Target: molybdate-transporting ATPase from Desulfovibrionales.

Target sequence: MTLDARICKTLPHFTLDVAMTCPCGHLTAVVGPSGAGKTTFIRCLAGLEQPDEGHVKLNGTVWCDTAAGTFMPVRCRQLGFVFQDYPLFPHLDVLGNVSFATGDKKQARELLARMGIAHLAAQRPSAVSGGEKQRVALCQALARRPRMLLLDEPFSALDVDTRRSLRQTMLELKNELDIPIVHVTHDLEEAAMLGDTVIAVNAGIPDEQWLGRNMPAPRRHTTAPAARSAACGASLRTAPVSL

Starting minibinder sequence: MSKEEIYEKVKKILEKHGEDELLKEFEKKFRKEPEKVADLLEESLKRAKEDLYIIQEVVDIFPD

Co-folded model of the target and the binder:
Amino acid sequence: MTLDARICKTLPHFTLDVAMTCPCGHLTAVVGPSGAGKTTFIRCLAGLEQPDEGHVKLNGTVWCDTAAGTFMPVRCRQLGFVFQDYPLFPHLDVLGNVSFATGDKKQARELLARMGIAHLAAQRPSAVSGGEKQRVALCQALARRPRMLLLDEPFSALDVDTRRSLRQTMLELKNELDIPIVHVTHDLEEAAMLGDTVIAVNAGIPDEQWLGRNMPAPRRHTTAPAARSAACGASLRTAPVSL
Amino acid sequence: MSKEEIYEKVKKILEKHGEDELLKEFEKKFRKEPEKVADLLEESLKRAKEDLYIIQEVVDIFPD
Repeated sequence: MTLDARICKTLPHFTLDVAMTCPCGHLTAVVGPSGAGKTTFIRCLAGLEQPDEGHVKLNGTVWCDTAAGTFMPVRCRQLGFVFQDYPLFPHLDVLGNVSFATGDKKQARELLARMGIAHLAAQRPSAVSGGEKQRVALCQALARRPRMLLLDEPFSALDVDTRRSLRQTMLELKNELDIPIVHVTHDLEEAAMLGDTVIAVNAGIPDEQWLGRNMPAPRRHTTAPAARSAACGASLRTAPVSL
Repeated sequence: MSKEEIYEKVKKILEKHGEDELLKEFEKKFRKEPEKVADLLEESLKRAKEDLYIIQEVVDIFPD
């Protein structure tokens, strides 16, 4: 399953114009300064916002194509979306939150165990930490068996040790999941650790020079260009990060 | 918040985003099980960054 997207949208101070592909089992990290259009980009991928021009296609299934007038609603896209301070259903325990959509408590327990939080299954959201809530949010998103996972600053509100732990969890999940993952973050070490491809967006467009300046890769050897499959006369620019 | 206040808040959000079909489904499911729908939404919407996504998740969970 491959994500193929181009999002063009006029914003108050610039025009967003970003294209990408992301194969199943790959994570594409999207980085850049605050206000660069990253949130608008991922919201358009999700179907939470309409682009002015472009497309979103998953393995040939058209989610959005502005030229054809096609727009699949977010609820029909079978995606998982995790963002900062994801709210859990407060009346349900952790197991209830993860199993609510499918009723599959066996799957929910397996997800909780994979996330290292099986011991929290009977707890209410008010009794778990912010990092534990984000692990539950990941479980809930995965329980729907999504075709794509979207992460918008999912760890930014957490302390350093908790972020490190969740990044390690995501690295392991990436290798287990057979879906495209798009991860928006301002944390360049997180992008370097998790990203099979890194896209830097500045003022709405890809900016490899911004990436080089802000990830001083020559001193850390982390900003090697990505190799991409050539598509029929179109190419996307990527910058893989060597660990 | 009362269930009526939650209903009006959700309606305003959905109208703001032009989500006419999701609004119809929300109203149908809210009418059928107003306390359950309101309870799931109340705390989640106080803190939600992506209110439209959360509303869609709640609507999709309920049958019919």

All structures and binding effects here are model predictions, and experiments might show something different.

## Variant 1: position 25

The first swap was E to Y at position 25, in the binder's second helix. The starting design, which served as the running best, could not be placed reliably on the target, so E25 had no known partners. Predicted affinity fell. The variant's placement was also uncertain, leaving no contacts to explain the drop.

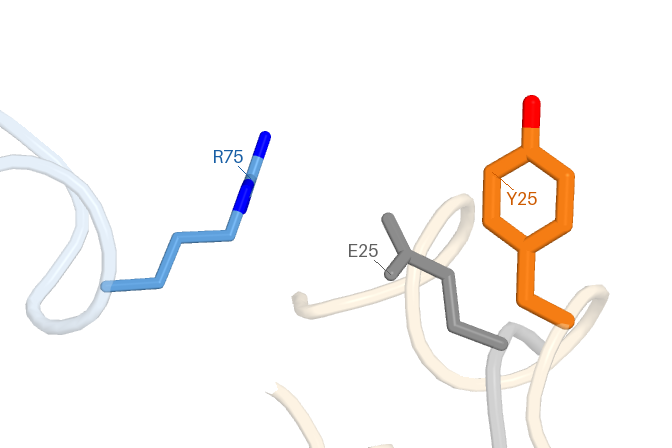
E to Y at binder position 25, with the old side chain in gray, the new one in orange and target R75 in blue. In every panel, a dashed line is a polar contact in that particular model; the text counts only contacts that most of the models share.

## Variant 2: position 39

In helix 3, D to L at position 39 replaced an acidic residue of unknown contacts with a hydrophobic one. The variant scored about level with the running best and was not kept. The leucine did not bring a well-defined binding mode.

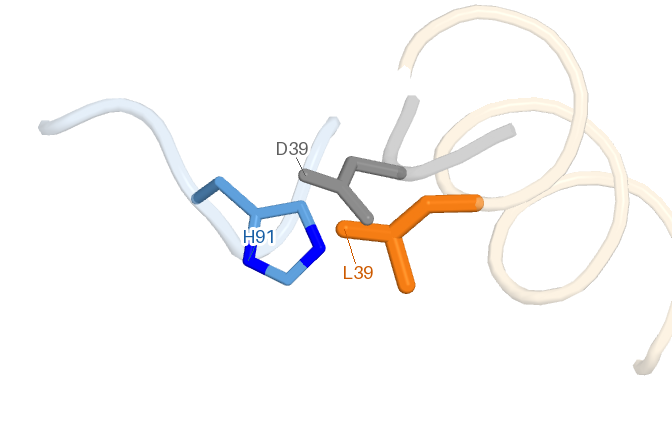
D to L at binder position 39, shown with target H91.

## Variant 3: position 54

I to W at position 54 put a large aromatic ring in helix 4, where the isoleucine's partners were undetermined. This scored below the running best. The extra bulk may have been hard to accommodate, but there was no dependable complex to confirm that.

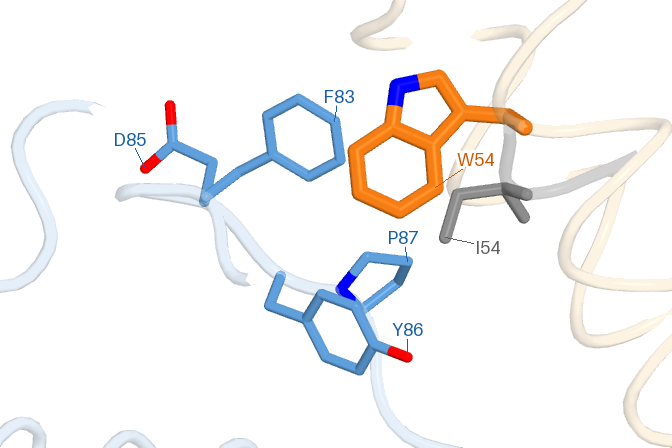
I to W at binder position 54, with target F83, D85, Y86 and P87.

## Variant 4: positions 52 and 53

Neighbors in helix 4 changed together: L to F at position 52 and Y to S at position 53. Neither original residue had established contacts. Predicted affinity fell, and the binder's location remained unclear. Either adding the first ring or removing the second could have been responsible.

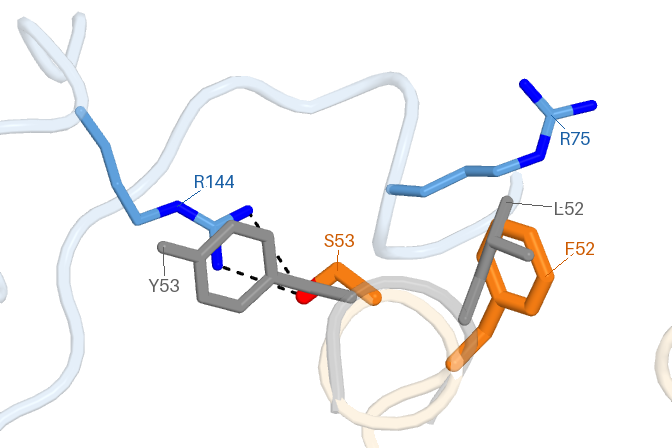
L to F at position 52 and Y to S at position 53, with target R75 and R144 and the old binder overlaid on the new pose.

## Variant 5: positions 49 and 54

This variant combined K to N at position 49, in a loop, with I to N at position 54. What the old side chains touched was unknown. It scored below the running best and gave no trustworthy interface. Together with the tryptophan result, this might reflect a preference for isoleucine at 54, though the loop swap could also have mattered.

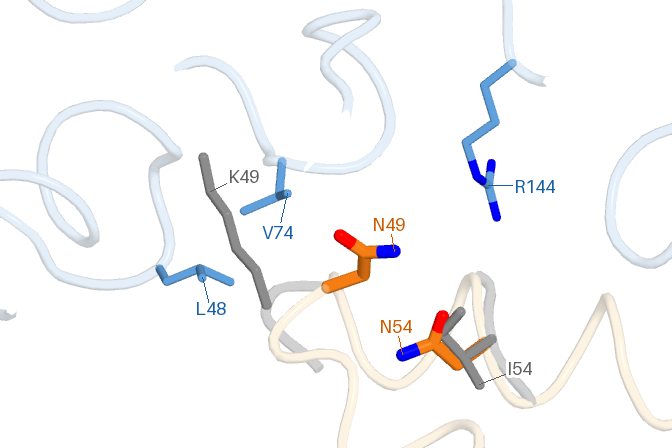
K to N at position 49 and I to N at position 54, with target L48, V74 and R144 and the old binder superimposed on the new pose.

## Variant 6: positions 53 and 54

Y to L at position 53 and I to V at position 54 made two helix 4 side chains smaller, both without assigned partners. Predicted affinity fell. The docking stayed uncertain, but the result suggested that hydrophobicity alone was not enough at one or both sites.

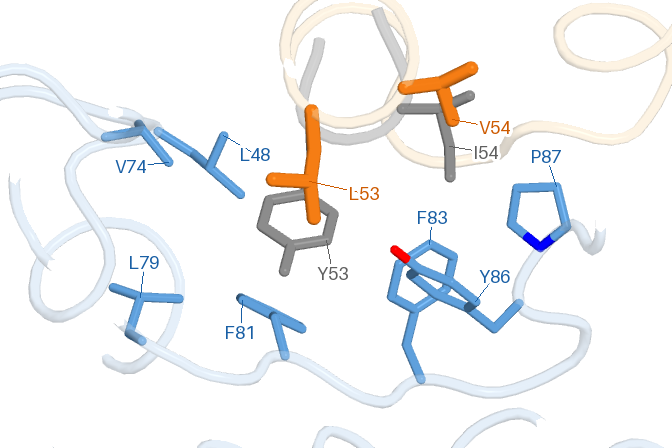
Y to L at position 53 and I to V at position 54, among target residues including L48, F81, F83 and Y86.

## Variant 7: position 56

Q to K at position 56 added a positive charge to helix 4, replacing a glutamine whose contacts were unresolved. Predicted affinity was essentially unchanged, and the starting design remained the running best.

This variant did take a definite position, with K56 lying against target V74 and R75. Its charge also came close to target R144, so repulsion may have offset any benefit from the packing.

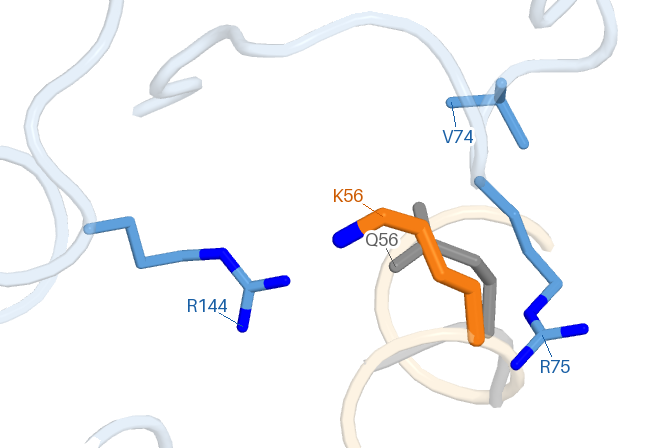
Q to K at binder position 56, with target V74, R75 and R144.

## Variant 8: positions 40 and 49

L to P at position 40, in helix 3, came with K to T at position 49, in the following loop. Neither old residue had known partners. The pair scored below the running best, with no reliable placement. Proline lacks a backbone amide hydrogen and may have disturbed the helix, although its effect was not isolated.

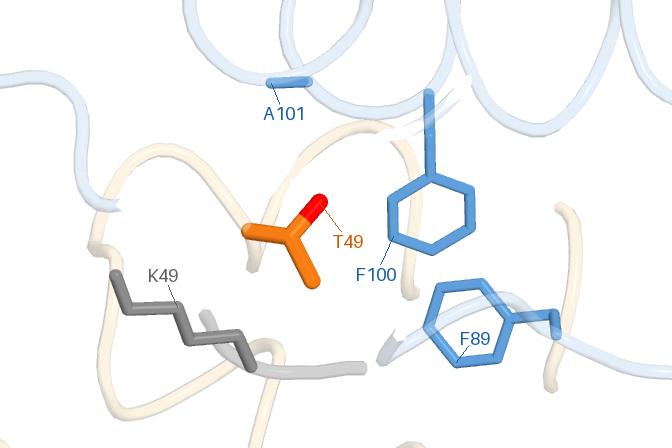
K to T at position 49, with target F89, F100 and A101 and the old binder laid over the new pose.

## Variant 9: positions 40 and 48

The swaps were L to Q at position 40 and A to P at loop position 48, both at sites with undefined contacts. Predicted affinity fell. No clear complex emerged, so losing the leucine's hydrophobic surface and constraining the loop were both only possible explanations.

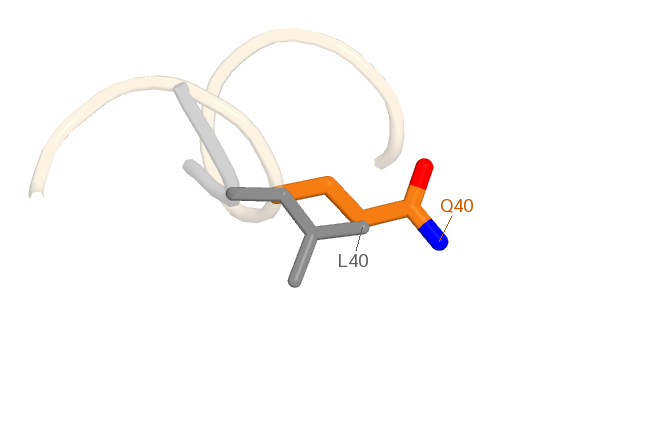
L to Q at position 40, with the old binder overlaid on the new pose and no target residue near enough to draw.

## Variant 10: positions 17 and 60

H to T at position 17, in helix 1, was paired with D to N at position 60, in helix 4. The original residues' partners could not be assigned. This variant scored below the running best and remained poorly located. It had lost both an imidazole ring and a negative charge, and their effects could not be separated.

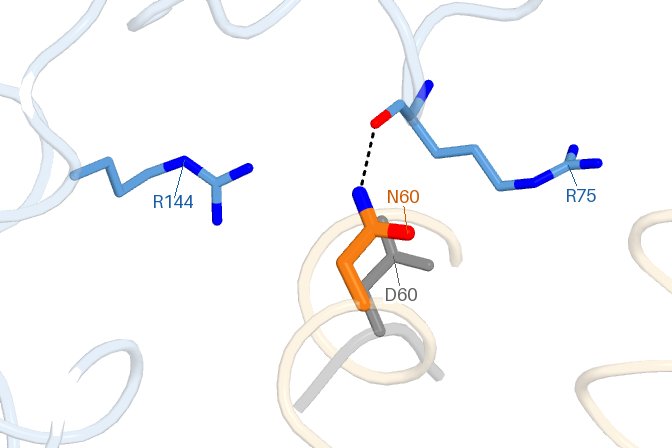
D to N at binder position 60, with target R75 and R144.

## Variant 11: position 43

E to D at position 43 shortened a helix 3 side chain of unknown contacts while keeping its charge. Predicted affinity fell. Aspartate has less reach and suits helices less well than glutamate, but without a credible interface the cause stayed open.

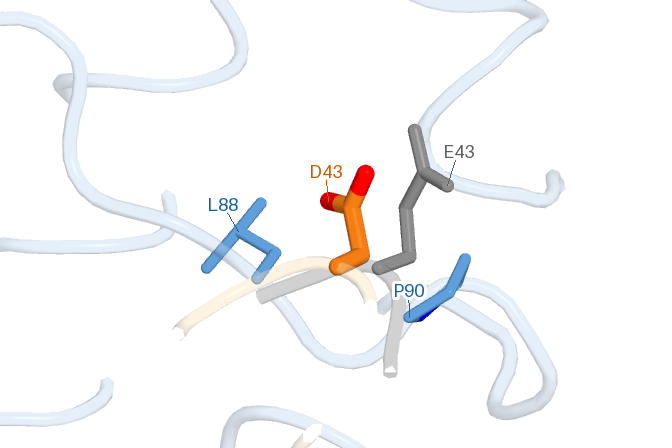
E to D at binder position 43, with target L88 and P90.

## Variant 12: positions 47 and 56

R to K at position 47, in helix 3, accompanied Q to M at position 56. Neither R47 nor Q56 had defined contacts in the starting design. Predicted affinity rose, and the variant became the running best, carrying both swaps forward.

M56 rested on target V74 and R75, while K47 made no consistent contact with the target. Methionine probably offered the packing seen with lysine at 56 without putting a positive charge beside target R144. The swap at 47 was never made alone, however, and could have contributed indirectly.

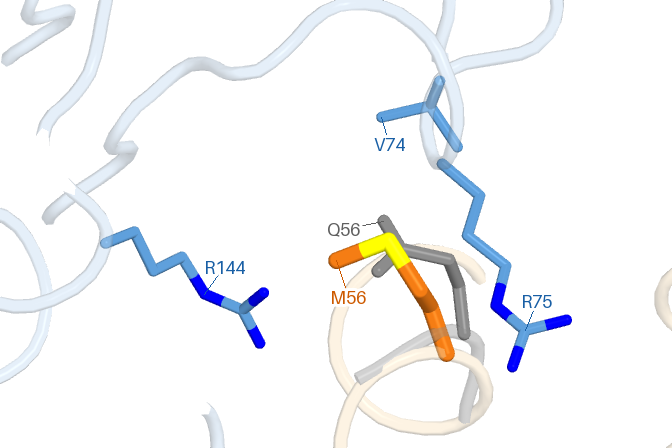
Q to M at binder position 56, with target V74, R75 and R144.

## Variant 13: positions 44 and 57

S to L at position 44 was combined with E to N at position 57. In helix 3, S44 had only grazed target P87 and F89. In helix 4, E57 had hydrogen-bonded to target Y86 and Q140, packed against F89 and F100, and formed a salt bridge with R144. The variant scored far above the running best and replaced it.

L44 now packed against target P87 and F89. N57 kept the Y86 hydrogen bond and F100 contact, and hydrogen-bonded to R144 in place of the salt bridge. Elsewhere, binder I61 reached target L92, while binder L22 and V58 lost contact with target R75 and F89, respectively. Leucine plausibly covered the nonpolar rings better than serine, and the shorter asparagine may have fitted its polar partners well. Neither swap could be credited alone.

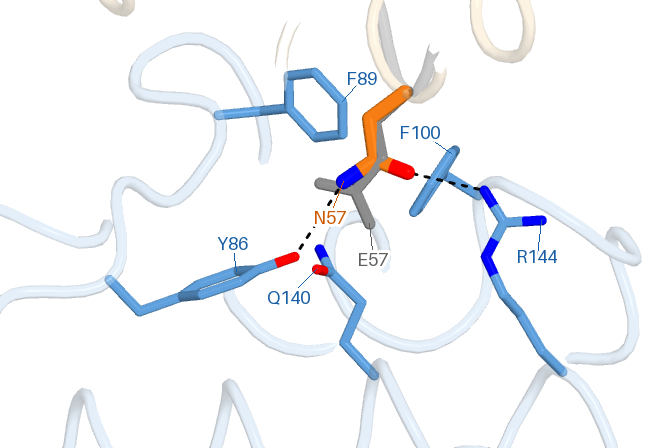
E to N at binder position 57, with target Y86, F89, F100, Q140 and R144.

## Variant 14: positions 19 and 50

Two loop residues changed: E to L at position 19 and E to I at position 50. E19 had lightly brushed target P73 and V74. E50 had lain against target R43, F81 and F83, forming a salt bridge with R43 while close to the like-charged D152. Predicted affinity fell sharply, and neither swap was kept.

The binder could no longer be placed with confidence. Losing the R43 salt bridge was a likely cause, since E50 had been the more engaged residue, but the swap at 19 may have shared in the loss.

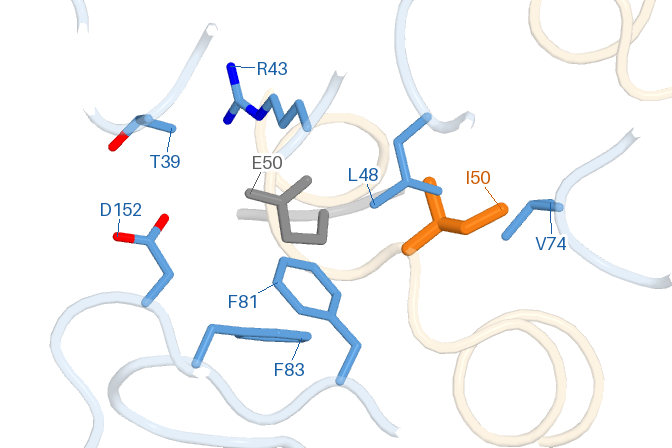
E to I at position 50, with the variant overlaid on the earlier design's pose near target R43, F81, F83 and D152.

## Variant 15: position 61

I to S at position 61 put a small polar residue in helix 4, where isoleucine had touched target F89, L92 and F100. This scored above the running best and was carried forward.

S61 still touched F89 and F100 but no longer L92. Binder E19 gained packing on target P73 and a hydrogen bond to the V74 backbone, binder L22 regained target R75, and binder K49 left target F83. The smaller side chain may have let the binder settle differently, improving contacts far from the swap itself.

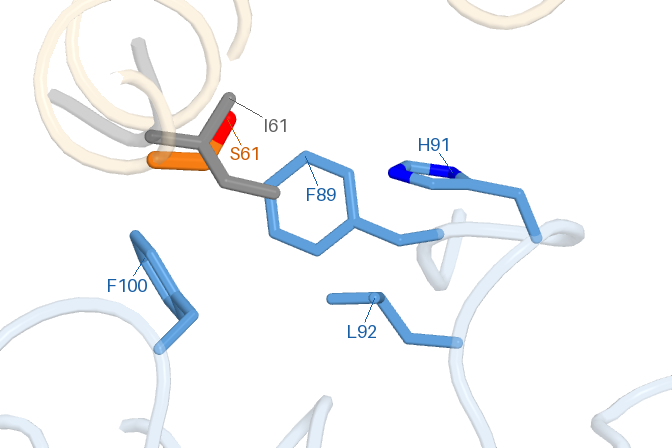
I to S at binder position 61, with target F89, H91, L92 and F100.

## Variant 16: positions 53 and 57

Y to M at position 53 came with N to S at position 57. Y53 had packed against target L48, F81 and Y86 and hydrogen-bonded to the F81 backbone. N57 had hydrogen-bonded to target Y86 and R144 and touched F100. The variant scored far below the running best and was set aside.

M53 retained packing on L48 and F81, and S57 on F100, but the hydrogen bonds at both positions disappeared, as did their contact with Y86. Binder E25 gained a salt bridge with target R75, and binder K49 and E50 picked up target F83 and L48, respectively. These gains apparently could not compensate. Methionine lacks tyrosine's ring and hydroxyl, and serine was probably too short to reach asparagine's partners, though each swap's share was unknown.

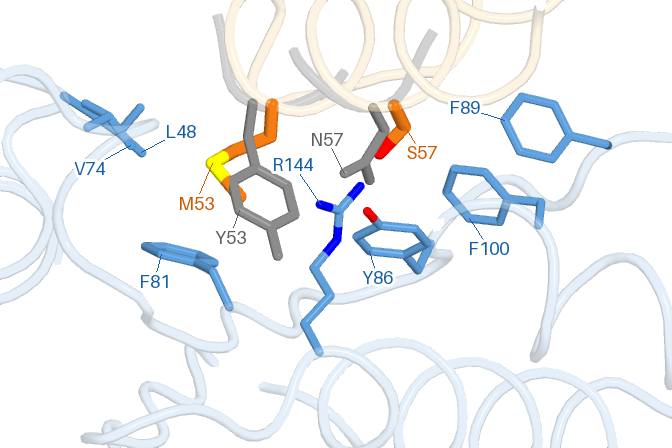
Y to M at position 53 and N to S at position 57, with target residues including L48, F81, Y86, F100 and R144.

## The resulting design and the target's preferences

Variant 15 was the overall best, with predicted affinity far above the start and a confidently modelled interface. It carried S to L at position 44, R to K at position 47, Q to M at position 56, E to N at position 57 and I to S at position 61.

Final sequence: MSKEEIYEKVKKILEKHGEDELLKEFEKKFRKEPEKVADLLEELLKKAKEDLYIIMNVVDSFPD

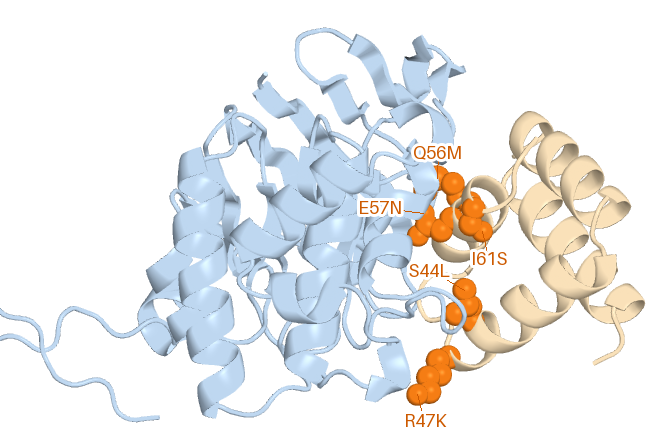
The whole final complex, with the target in pale blue, the binder in pale orange and side chains that differ from the start as orange spheres.

The predictions favored an interface built around binder helix 4. Its hydrophobic residues covered the target's surface: L52 on L48 and V74, I54 on F83 and P87, and an uncharged M56 on V74 and R75. Polar groups complemented that packing, with binder Y53 bonding to the target's F81 backbone, N57 to Y86 and R144, and an acidic D60 pairing with R75 and R144. At position 61, a small serine was preferred to isoleucine.

Outside that helix, the favored design had leucines at 40 and 44 against target F89, and loop glutamates at 19 and 50 engaging the target's V74 backbone and R43, respectively.

Single swaps argued against tryptophan at 54, tyrosine at 25 and aspartate at 43, while lysine at 56 brought no predicted gain. Paired swaps, with less certainty about the individual cause, argued against proline or glutamine at 40 and against neutralizing D60. Above all, the predictions favored keeping the binder's E19 and E50 over a hydrophobic pair, and preserving the hydrogen-bonding side chains of Y53 and N57.